# Substitutions at a nanobody interface with a RinA-family phage activator

## Target and binding site

The target was a phage transcriptional activator of the RinA family from *Clostridium*; the sequence used may be one domain of it.

Target sequence: MNRYTQEQQIAEWLREYNSYKAGIENLTETLNDLSEEGLGINYDKDPSGPTNKFNSRVENVVIKIDKLNIKHRIKIMTNIVNSVDRALASLTDIQRKIIISRCIEGKYYYQFCYQLCISERTARRIKKEALHQMSIVIFGKE

The site lay mostly on helices. It combined acidic residues (D85, D93, E105), basic residues (K21, R86, R96, K97) and a nonpolar strip (L88, A89, I100, I104), with Y17 and N18 nearby and K107 in a loop.

The binder was a nanobody of 114 residues. Both chains are numbered sequentially as shown, not by an antibody scheme.

Starting nanobody sequence: DVQLQESGGGLVQAGGSLRLSCAASGSISRFFYMGWWRQAPGKEREFVARILGSSITELADSVKGRFTISIDSAENTLALQMNRLKPEDTAVYYCFASTSSDYWGQGTQVTVSS

Modelled complex:
Amino acid sequence: MNRYTQEQQIAEWLREYNSYKAGIENLTETLNDLSEEGLGINYDKDPSGPTNKFNSRVENVVIKIDKLNIKHRIKIMTNIVNSVDRALASLTDIQRKIIISRCIEGKYYYQFCYQLCISERTARRIKKEALHQMSIVIFGKE
Amino acid sequence: DVQLQESGGGLVQAGGSLRLSCAASGSISRFFYMGWWRQAPGKEREFVARILGSSITELADSVKGRFTISIDSAENTLALQMNRLKPEDTAVYYCFASTSSDYWGQGTQVTVSS
């Protein structure tokens, strides 16, 4: 993956950063709910035959598969968030504020440049430098 | 529109411990950067500890091994556990939170007596 493609991937992760964080929370709550249901469920309400016993085994397998799928999705999203966090932590304060404002929050330069006391041209240059640093942290040096 | 409120300061003997908490209006997960600064009388405010994202921590050299910073998501608070306190830790401790903008708490006094 070349440097241009690496920076585009980082830009995509930044645009979805808050969605990944919210998704991790939602999936964690879903996983906890499935764990509590598995602990408290009594399924002996219909002893009418082997079909019900077999269906109960199938339901237990489906619940276990759902938990594994949820854990896997949480892991993937957590790895992305952790990679972005480490990259953001490597930035200077001004670089980080520009990346958060422009790439995560989606603000236009005129909406935040004045607070940072910089021109839009300077902010664009600093953003490019910041994305380059983040690509080194996440993907390593070329 | 962000309100930060510190608690847990007070007077403690050298070698003792204190736990500071910072409550935020709204979800604290919205801040990429949360941390603690302190200011002793007649000195400039100095960095103590920060947490970036949910898990990346950095502490000032003077407090490494003695202080721990953490986020309690259930309580929606930032915490600073301060152990083996020294008289030079005496200061007003400020909670700080940042995303695209910076926010400061009003501060809590920590006094460490000999």
């Amino acid at each position: 993956m070349n440097r241009y493609t690496q920076e585009q991937q980082i830009a995509e992760w930044l645009r979805e950063y808050n969605s990944y964080k919210a998704g991790i929370e939602n999936l964690t709550e879903t996983l906890n709910d499935l764990s509590e249901e598995g602990l408290g469920i009594n399924y002996d309400k219909d002893p009418s035959g082997p079909t019900n016993k077999f269906n109960s085994r199938v339901e237990n397998v489906v619940i276990k598969i759902d938990k594994l799928n949820i854990k896997h999705r949480i892991k993937i999203m957590t790895n992305i968030v952790n990679s972005v966090d480490r990259a953001l932590a490597s930035l200077t304060d001004i670089q980080r504020k520009i990346i958060i404002s422009r790439c995560i929050e989606g603000k236009y330069y005129y909406q935040f440049c004045y607070q940072l006391c910089i021109s839009e041209r300077t902010a664009r240059r600093i953003k490019k430098e910041a994305l380059h640093q983040m690509s080194i942290v996440i993907f390593g040096k070329e | 529109d962000v309100q930060l409120q510190e608690s847990g300061g007070g007077l403690v003997q050298a070698g003792g411990s204190l736990r500071l908490s910072c409550a935020a209006s709204g979800s604290i997960s919205r801040f990429f950067y949360m941390g603690w600064w302190r200011q002793a009388p007649g000195k400039e405010r100095e960095f103590v500890a920060r947490i970036l994202g949910s898990s990346i921590t950095e502490l000032a050299d003077s407090v490494k091994g003695r202080f721990t910073i953490s986020i309690d998501s259930a309580e929606n608070t930032l915490a600073l556990q301060m152990n083996r306190l020294k008289p030079e830790d005496t200061a007003v401790y400020y909670c700080f939170a940042s995303t695209s903008s910076d926010y400061w708490g009003q501060g809590t006094q920590v006094t460490v007596s000999s």

In the starting model, binder F32 (CDR1) packed against target D85, L88, R96 and I100. In CDR2, binder L52 lay against target A89 and binder I56 against target D85 and R86, while binder R50 sat near the like-charged target R96. In CDR3, binder D102 formed a salt bridge with target K97, and binder T99 and S100 hydrogen-bonded to target E105.

Structures and outcomes alike were computed, not measured: each effect came from comparing how well a structure prediction model rated the interfaces. Each mutant was compared with the template, the best design up to that point.

## M34V

The substitution M34V, in CDR1, is predicted to stabilize the complex. Neither methionine nor valine made a steady contact with the target. Elsewhere, the backbone of binder S54 gained a hydrogen bond to target D85, while binder T99 lost its bond to target E105. These mixed changes do not clearly explain the gain. M34V was carried into the template.

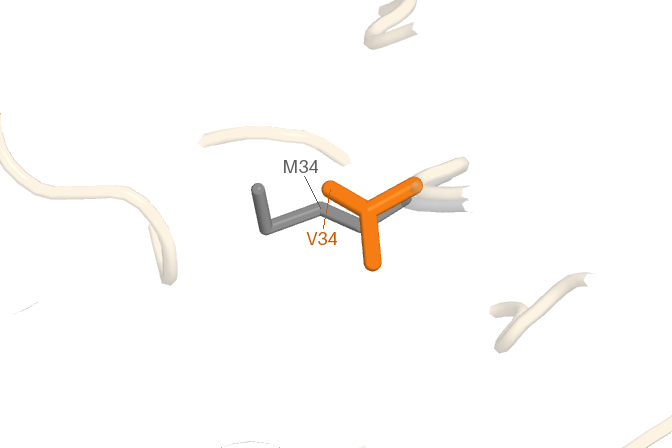
Close-up of M34V, with the old side chain in gray and the new one in orange; target residues are shown in blue elsewhere, but none is close enough to be drawn here. In every panel, a dashed line is a polar contact in that particular model; a bond that most other predictions lack is treated as absent in the text.

## T99W

With T99W, in CDR3, the mutant is expected to be a stronger binder than the template. T99 had made only slight contact with target K97, I100 and E105. W99 packed against target Y17, I100 and I104 and hydrogen-bonded to target E105. Hydrogen bonds from binder S54 to target D85 and from binder S100 to target E105 were lost. The large aromatic ring probably suited this partly nonpolar surface. T99W joined M34V in the template.

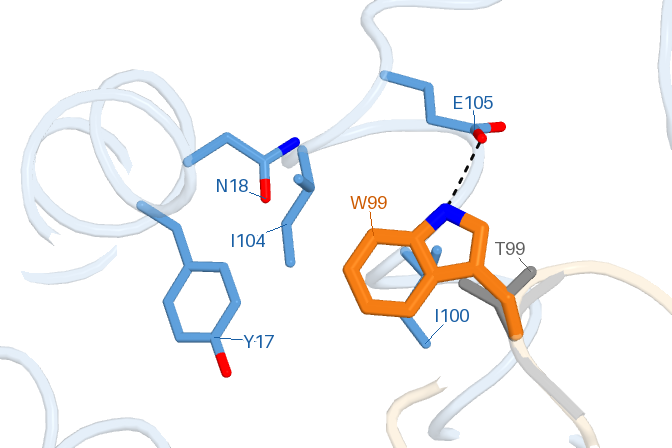
Close-up of T99W with target residues Y17, N18, I100, I104 and E105.

## W99I

Predicted affinity decreases greatly with W99I, which replaced the new tryptophan. W99 had covered target Y17, I100 and I104 and bonded to target E105; for I99 the model gave no reliable placement. Isoleucine is nonpolar but smaller, and its side chain cannot hydrogen-bond, so it likely could not replace both roles. The template kept W99.

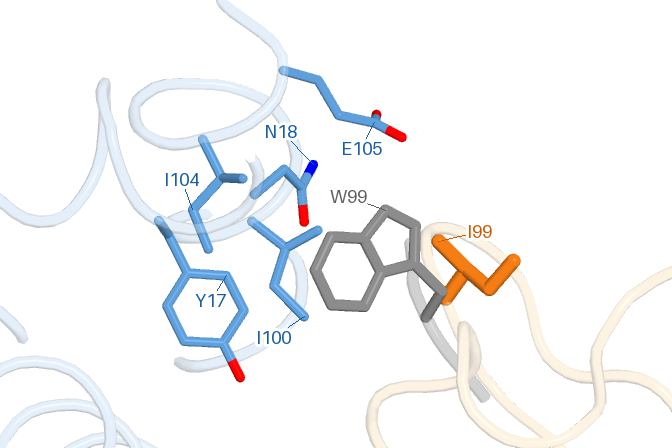
Close-up of W99I, laid onto the earlier design's pose, with target residues Y17, N18, I100, I104 and E105.

## I56S

The CDR2 substitution I56S is predicted to destabilize the complex severely. I56 had packed against target D85 and R86, whereas S56 held no steady contact and the modelled binding pose shifted. Serine's small, polar side chain probably offered too little nonpolar surface to maintain the packing. The template retained I56.

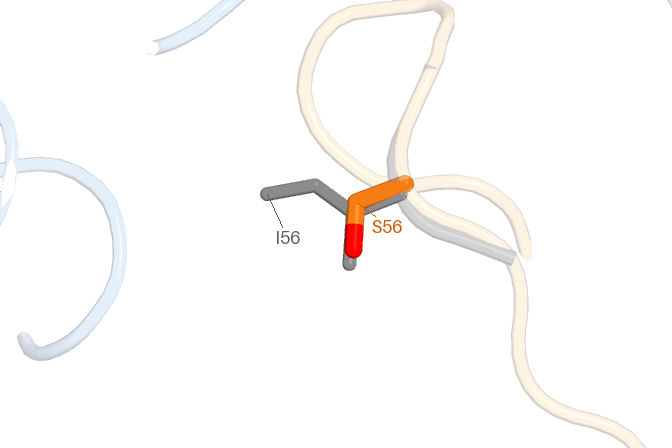
Close-up of I56S, with the old binder laid onto the new pose; no target residue is close enough to be drawn.

## D102S

Predicted binding is far weaker with D102S, in CDR3. D102 had formed a salt bridge with target K97, and the model could not place the serine mutant with confidence. Serine is polar but uncharged, so the loss of the attraction between opposite charges is a likely cause. D102 stayed in the template.

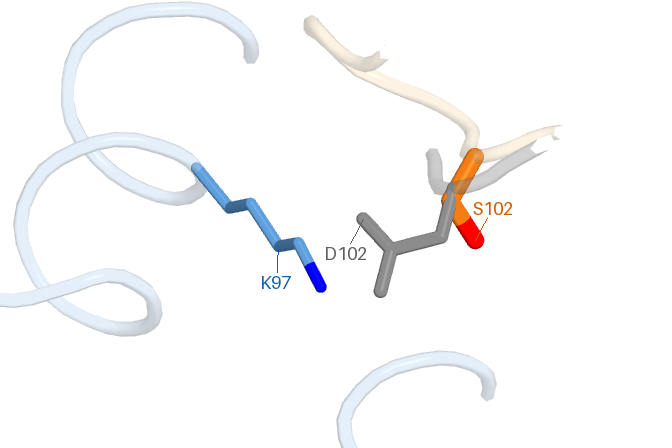
Close-up of D102S, laid onto the earlier design's pose, with target residue K97.

## S98E

The mutant S98E, also in CDR3, is expected to be a much weaker binder. S98 had only grazed target K97, and no trustworthy arrangement emerged for E98. A negative charge near a lysine might have been expected to help, so the contacts do not explain this result. S98 was kept.

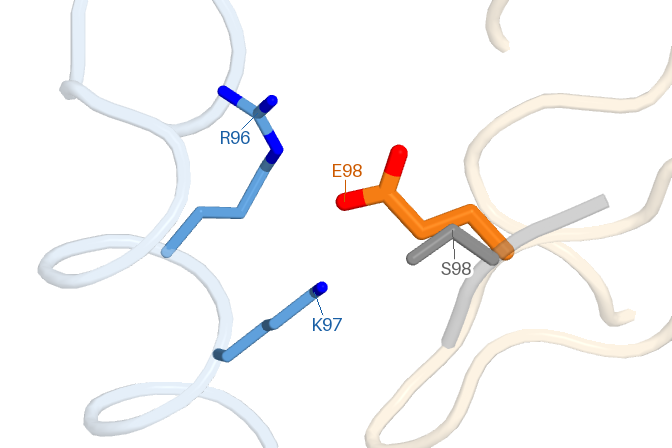
Close-up of S98E with target residues R96 and K97.

## G53W

G53W, in CDR2, is predicted to destabilize the complex. G53 had made slight contact with target D85, while W53 packed against target K21, I24 and V81. Around it, binder Y33 gained packing on target R96, binder L52 moved from target A89 to D85, and binder S54 gained a hydrogen bond to target D85, but binder I56 lost its packing on target D85. The bulky ring may have disturbed the neighboring CDR2 contacts, at a cost its own packing did not repay. The template kept glycine.

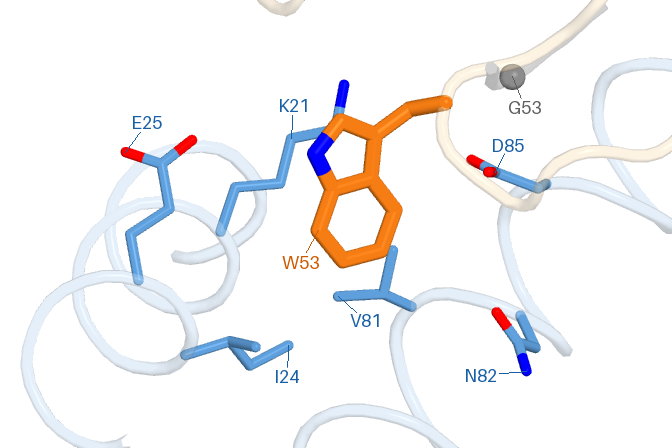
Close-up of G53W with target residues K21, I24, E25, V81, N82 and D85.

## G53Q

Replacing the same glycine with glutamine, G53Q, also makes predicted binding weaker. Q53 gained a hydrogen bond to target K21, and binder Y33 packed against target R96. Binder I56, however, lost its packing on both target D85 and R86. As with tryptophan, the larger side chain probably gained its own contact at the expense of I56. Glycine remained in the template.

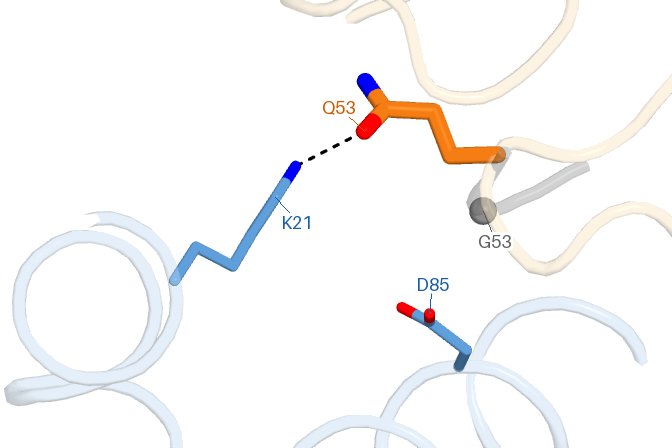
Close-up of G53Q with target residues K21 and D85.

## L52T

Predicted affinity increases with L52T, in CDR2. L52 had packed against target A89, and T52 made no steady contact of its own. Around it, binder R50 gained a salt bridge with target D93, binder S54 a hydrogen bond to target D85, and binder Y33 packing on target R96. Threonine is smaller and more polar than leucine, which may have let these neighbors engage the charged surface. The template now carried M34V/T99W/L52T.

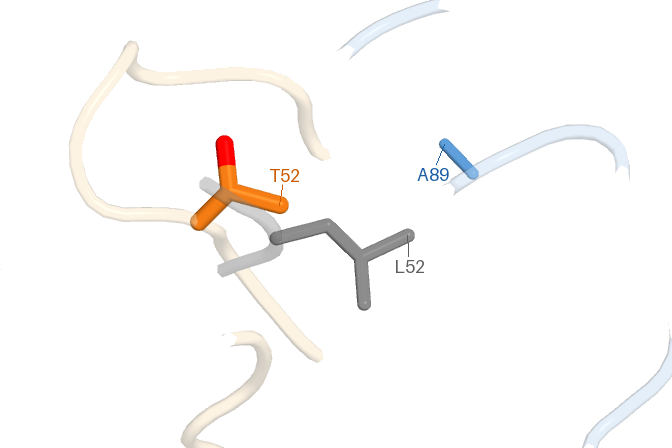
Close-up of L52T with target residue A89.

## F32L

In CDR1, F32L is predicted to destabilize the complex strongly. F32 had packed against target D85, L88, A89 and R96; L32 kept all of these except A89. Binder S54 gained a hydrogen bond to target N82 and binder S100 gained packing on target I100, but the salt bridge from binder R50 to target D93 disappeared, as did packing of binder I56 on target A89. Leucine is nonpolar but lacks an aromatic ring, which was probably part of what the position needed. F32 was retained.

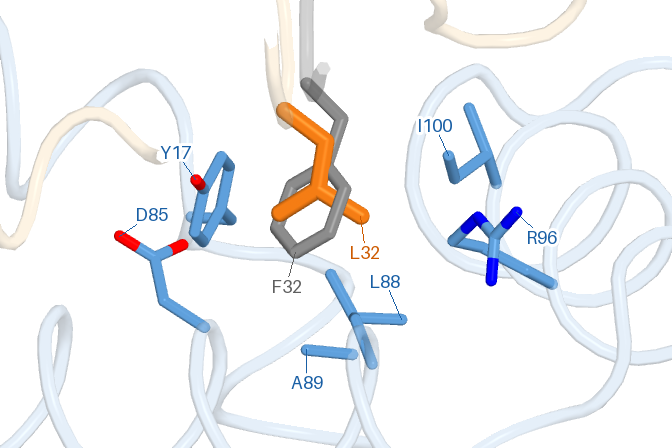
Close-up of F32L with target residues Y17, D85, L88, A89, R96 and I100.

## D102R

The mutant D102R is expected to be a far weaker binder than the template. The salt bridge between binder D102 and target K97 was replaced by a pairing of two positive charges, and no dependable pose was obtained. Repulsion between arginine and lysine is a plausible reason. Aspartate stayed in place.

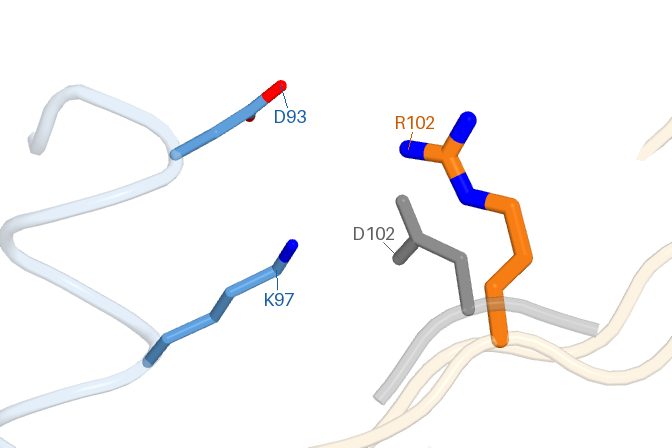
Close-up of D102R with target residues D93 and K97.

## F32K

Predicted binding is much weaker with F32K. F32 had covered target D85, L88, A89 and R96, whereas K32 could not be modelled reliably at the site. Lysine brings a positive charge in place of an aromatic ring, likely a poor match for the nonpolar residues and for target R96. The template was unchanged.

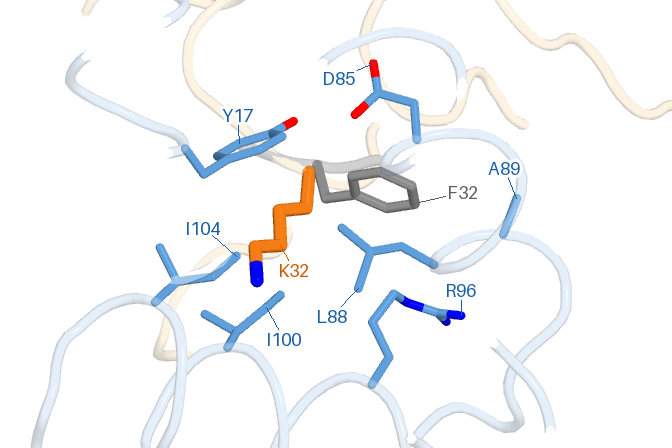
Close-up of F32K, laid onto the earlier design's pose, with target residues Y17, D85, L88, A89, R96, I100 and I104.

## R50I

R50I, in CDR2, sharply lowers predicted affinity. R50 had formed a salt bridge with target D93 while sitting near the like-charged target R96. Isoleucine removed both the attraction and the unfavorable proximity, and the model no longer settled on a confident complex. The lost charge pairing with D93 probably mattered more than any relief near R96. R50 was kept.

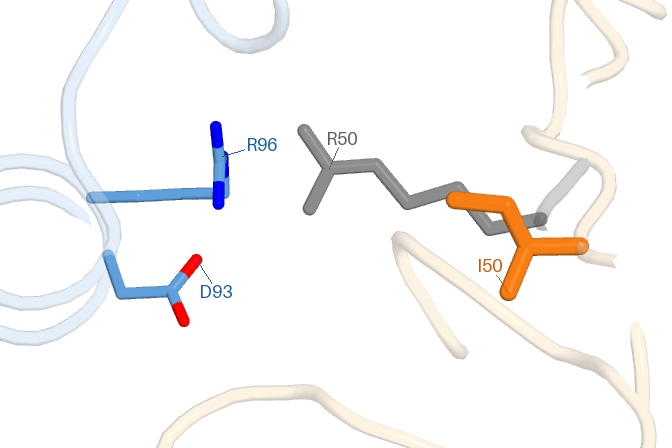
Close-up of R50I with target residues D93 and R96.

## F32T

A large loss of complex stability is predicted for F32T. The packing of F32 on target D85, L88, A89 and R96 had no dependable counterpart in the threonine mutant. Threonine is small and polar, so it probably could not cover the surface that phenylalanine had occupied. The template kept F32.

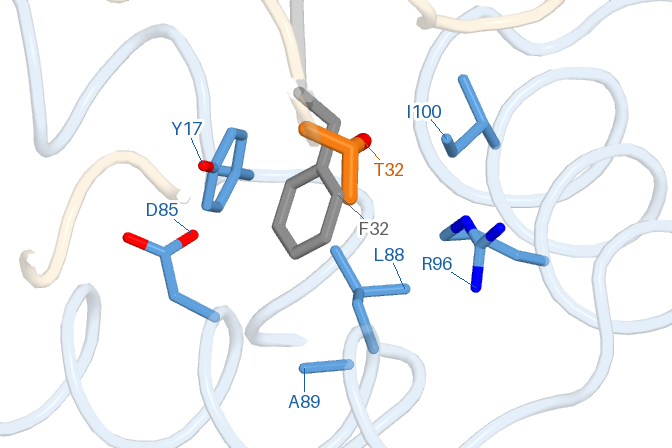
Close-up of F32T with target residues Y17, D85, L88, A89, R96 and I100.

## S54G

S54G, in CDR2, is expected to make the nanobody a far weaker binder. S54 had hydrogen-bonded to target D85, and G54 made no steady contact. Binder R50 also lost its salt bridge with target D93, and binder I56 its packing on target D85. Glycine has no side chain with which to hydrogen-bond, which may have loosened this part of the interface. Serine was retained.

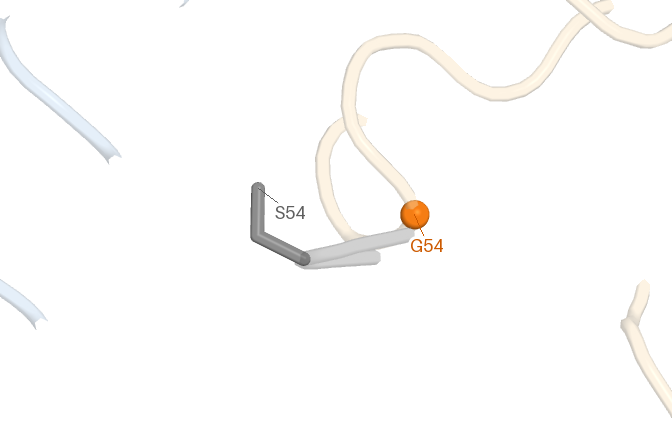
Close-up of S54G, with the old binder laid onto the new pose; no target residue is close enough to be drawn.

## S101G

For S101G, in CDR3, predicted affinity is essentially unchanged. S101 had only brushed target Q115, and G101 came just as lightly near target K97. With so little contact before or after, a small effect is unsurprising. The template kept S101.

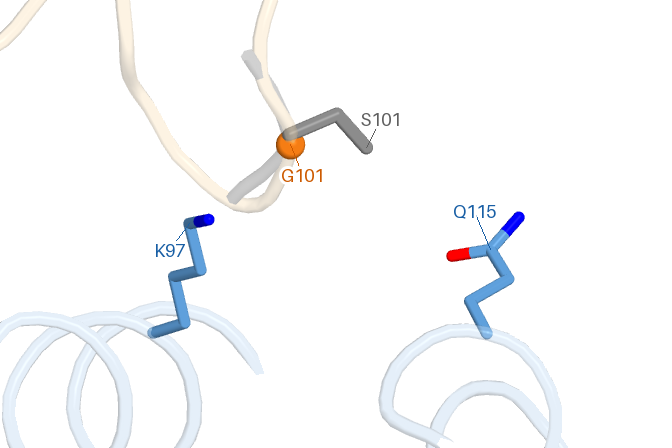
Close-up of S101G with target residues K97 and Q115.

## S54N

Predicted binding is about equally strong with S54N. N54 preserved the hydrogen bond to target D85, added one to target N82, and packed against D85. Asparagine, like serine, is polar and can hydrogen-bond, which may explain why the position tolerated it, though the extra contacts brought no clear gain. S54 remained.

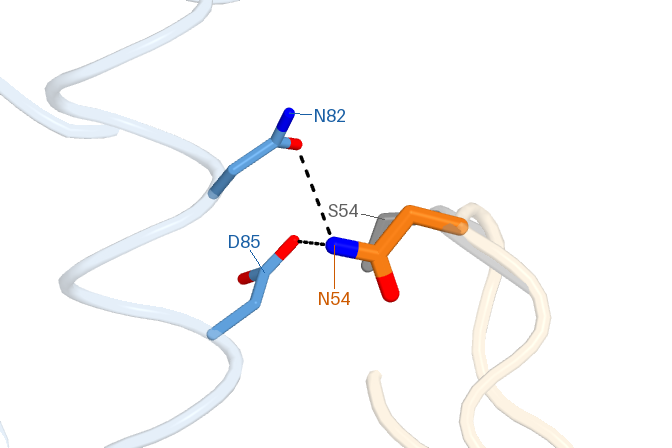
Close-up of S54N with target residues N82 and D85.

## S100Y

S100Y, in CDR3, is predicted to leave the stability of the complex much as it was. S100 had lightly touched target K97, I100, S101, E105 and K107; Y100 packed more firmly against I100, E105 and K107. The contacts do not show why this added packing gave no benefit. The template was not changed.

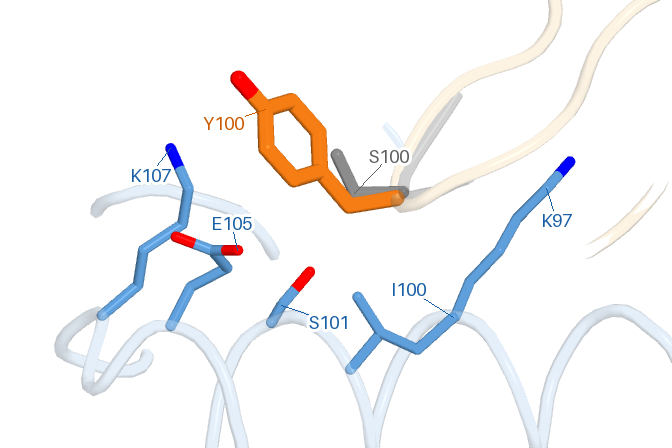
Close-up of S100Y with target residues K97, I100, S101, E105 and K107.

## Final design

The best design overall was the triple mutant M34V/T99W/L52T, predicted to be a far stronger binder than the starting nanobody.

Final nanobody sequence: DVQLQESGGGLVQAGGSLRLSCAASGSISRFFYVGWWRQAPGKEREFVARITGSSITELADSVKGRFTISIDSAENTLALQMNRLKPEDTAVYYCFASWSSDYWGQGTQVTVSS

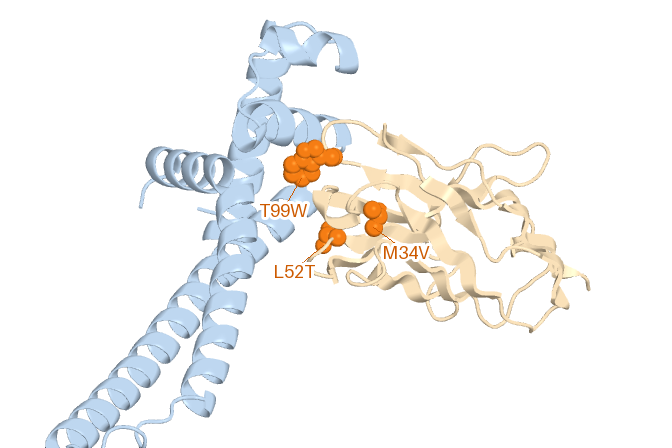
The whole final complex, with the target in pale blue, the binder in pale orange, and the side chains that differ from the start as orange spheres.

## What this target wants from a binder

The predictions favor a nonpolar and aromatic core framed by matched charges. At position 32, phenylalanine was preferred: leucine, lysine and threonine all fared far worse, even though leucine kept most of the packing. At 99, tryptophan was favored over threonine and isoleucine, combining broad packing near target Y17, I100 and I104 with a hydrogen bond to target E105. Isoleucine at 56 was preferred to serine.

The charges appear specific. Aspartate at 102, opposite target K97, outperformed both neutral serine and positive arginine. Arginine at 50, paired with target D93, was favored over isoleucine despite the nearby target R96. At 54, a side chain able to hydrogen-bond to target D85 seems to be needed, since serine and asparagine ranked alike and glycine far lower.

The predictions advise against bulk at 53, where tryptophan and glutamine both weakened the modelled complex, and against glutamate at 98. Threonine was preferred to leucine at 52, perhaps through its neighbors, and valine to methionine at 34 for reasons the contacts leave unclear. Positions 100 and 101 tolerated the single changes tried, so they seem to offer freedom more than affinity.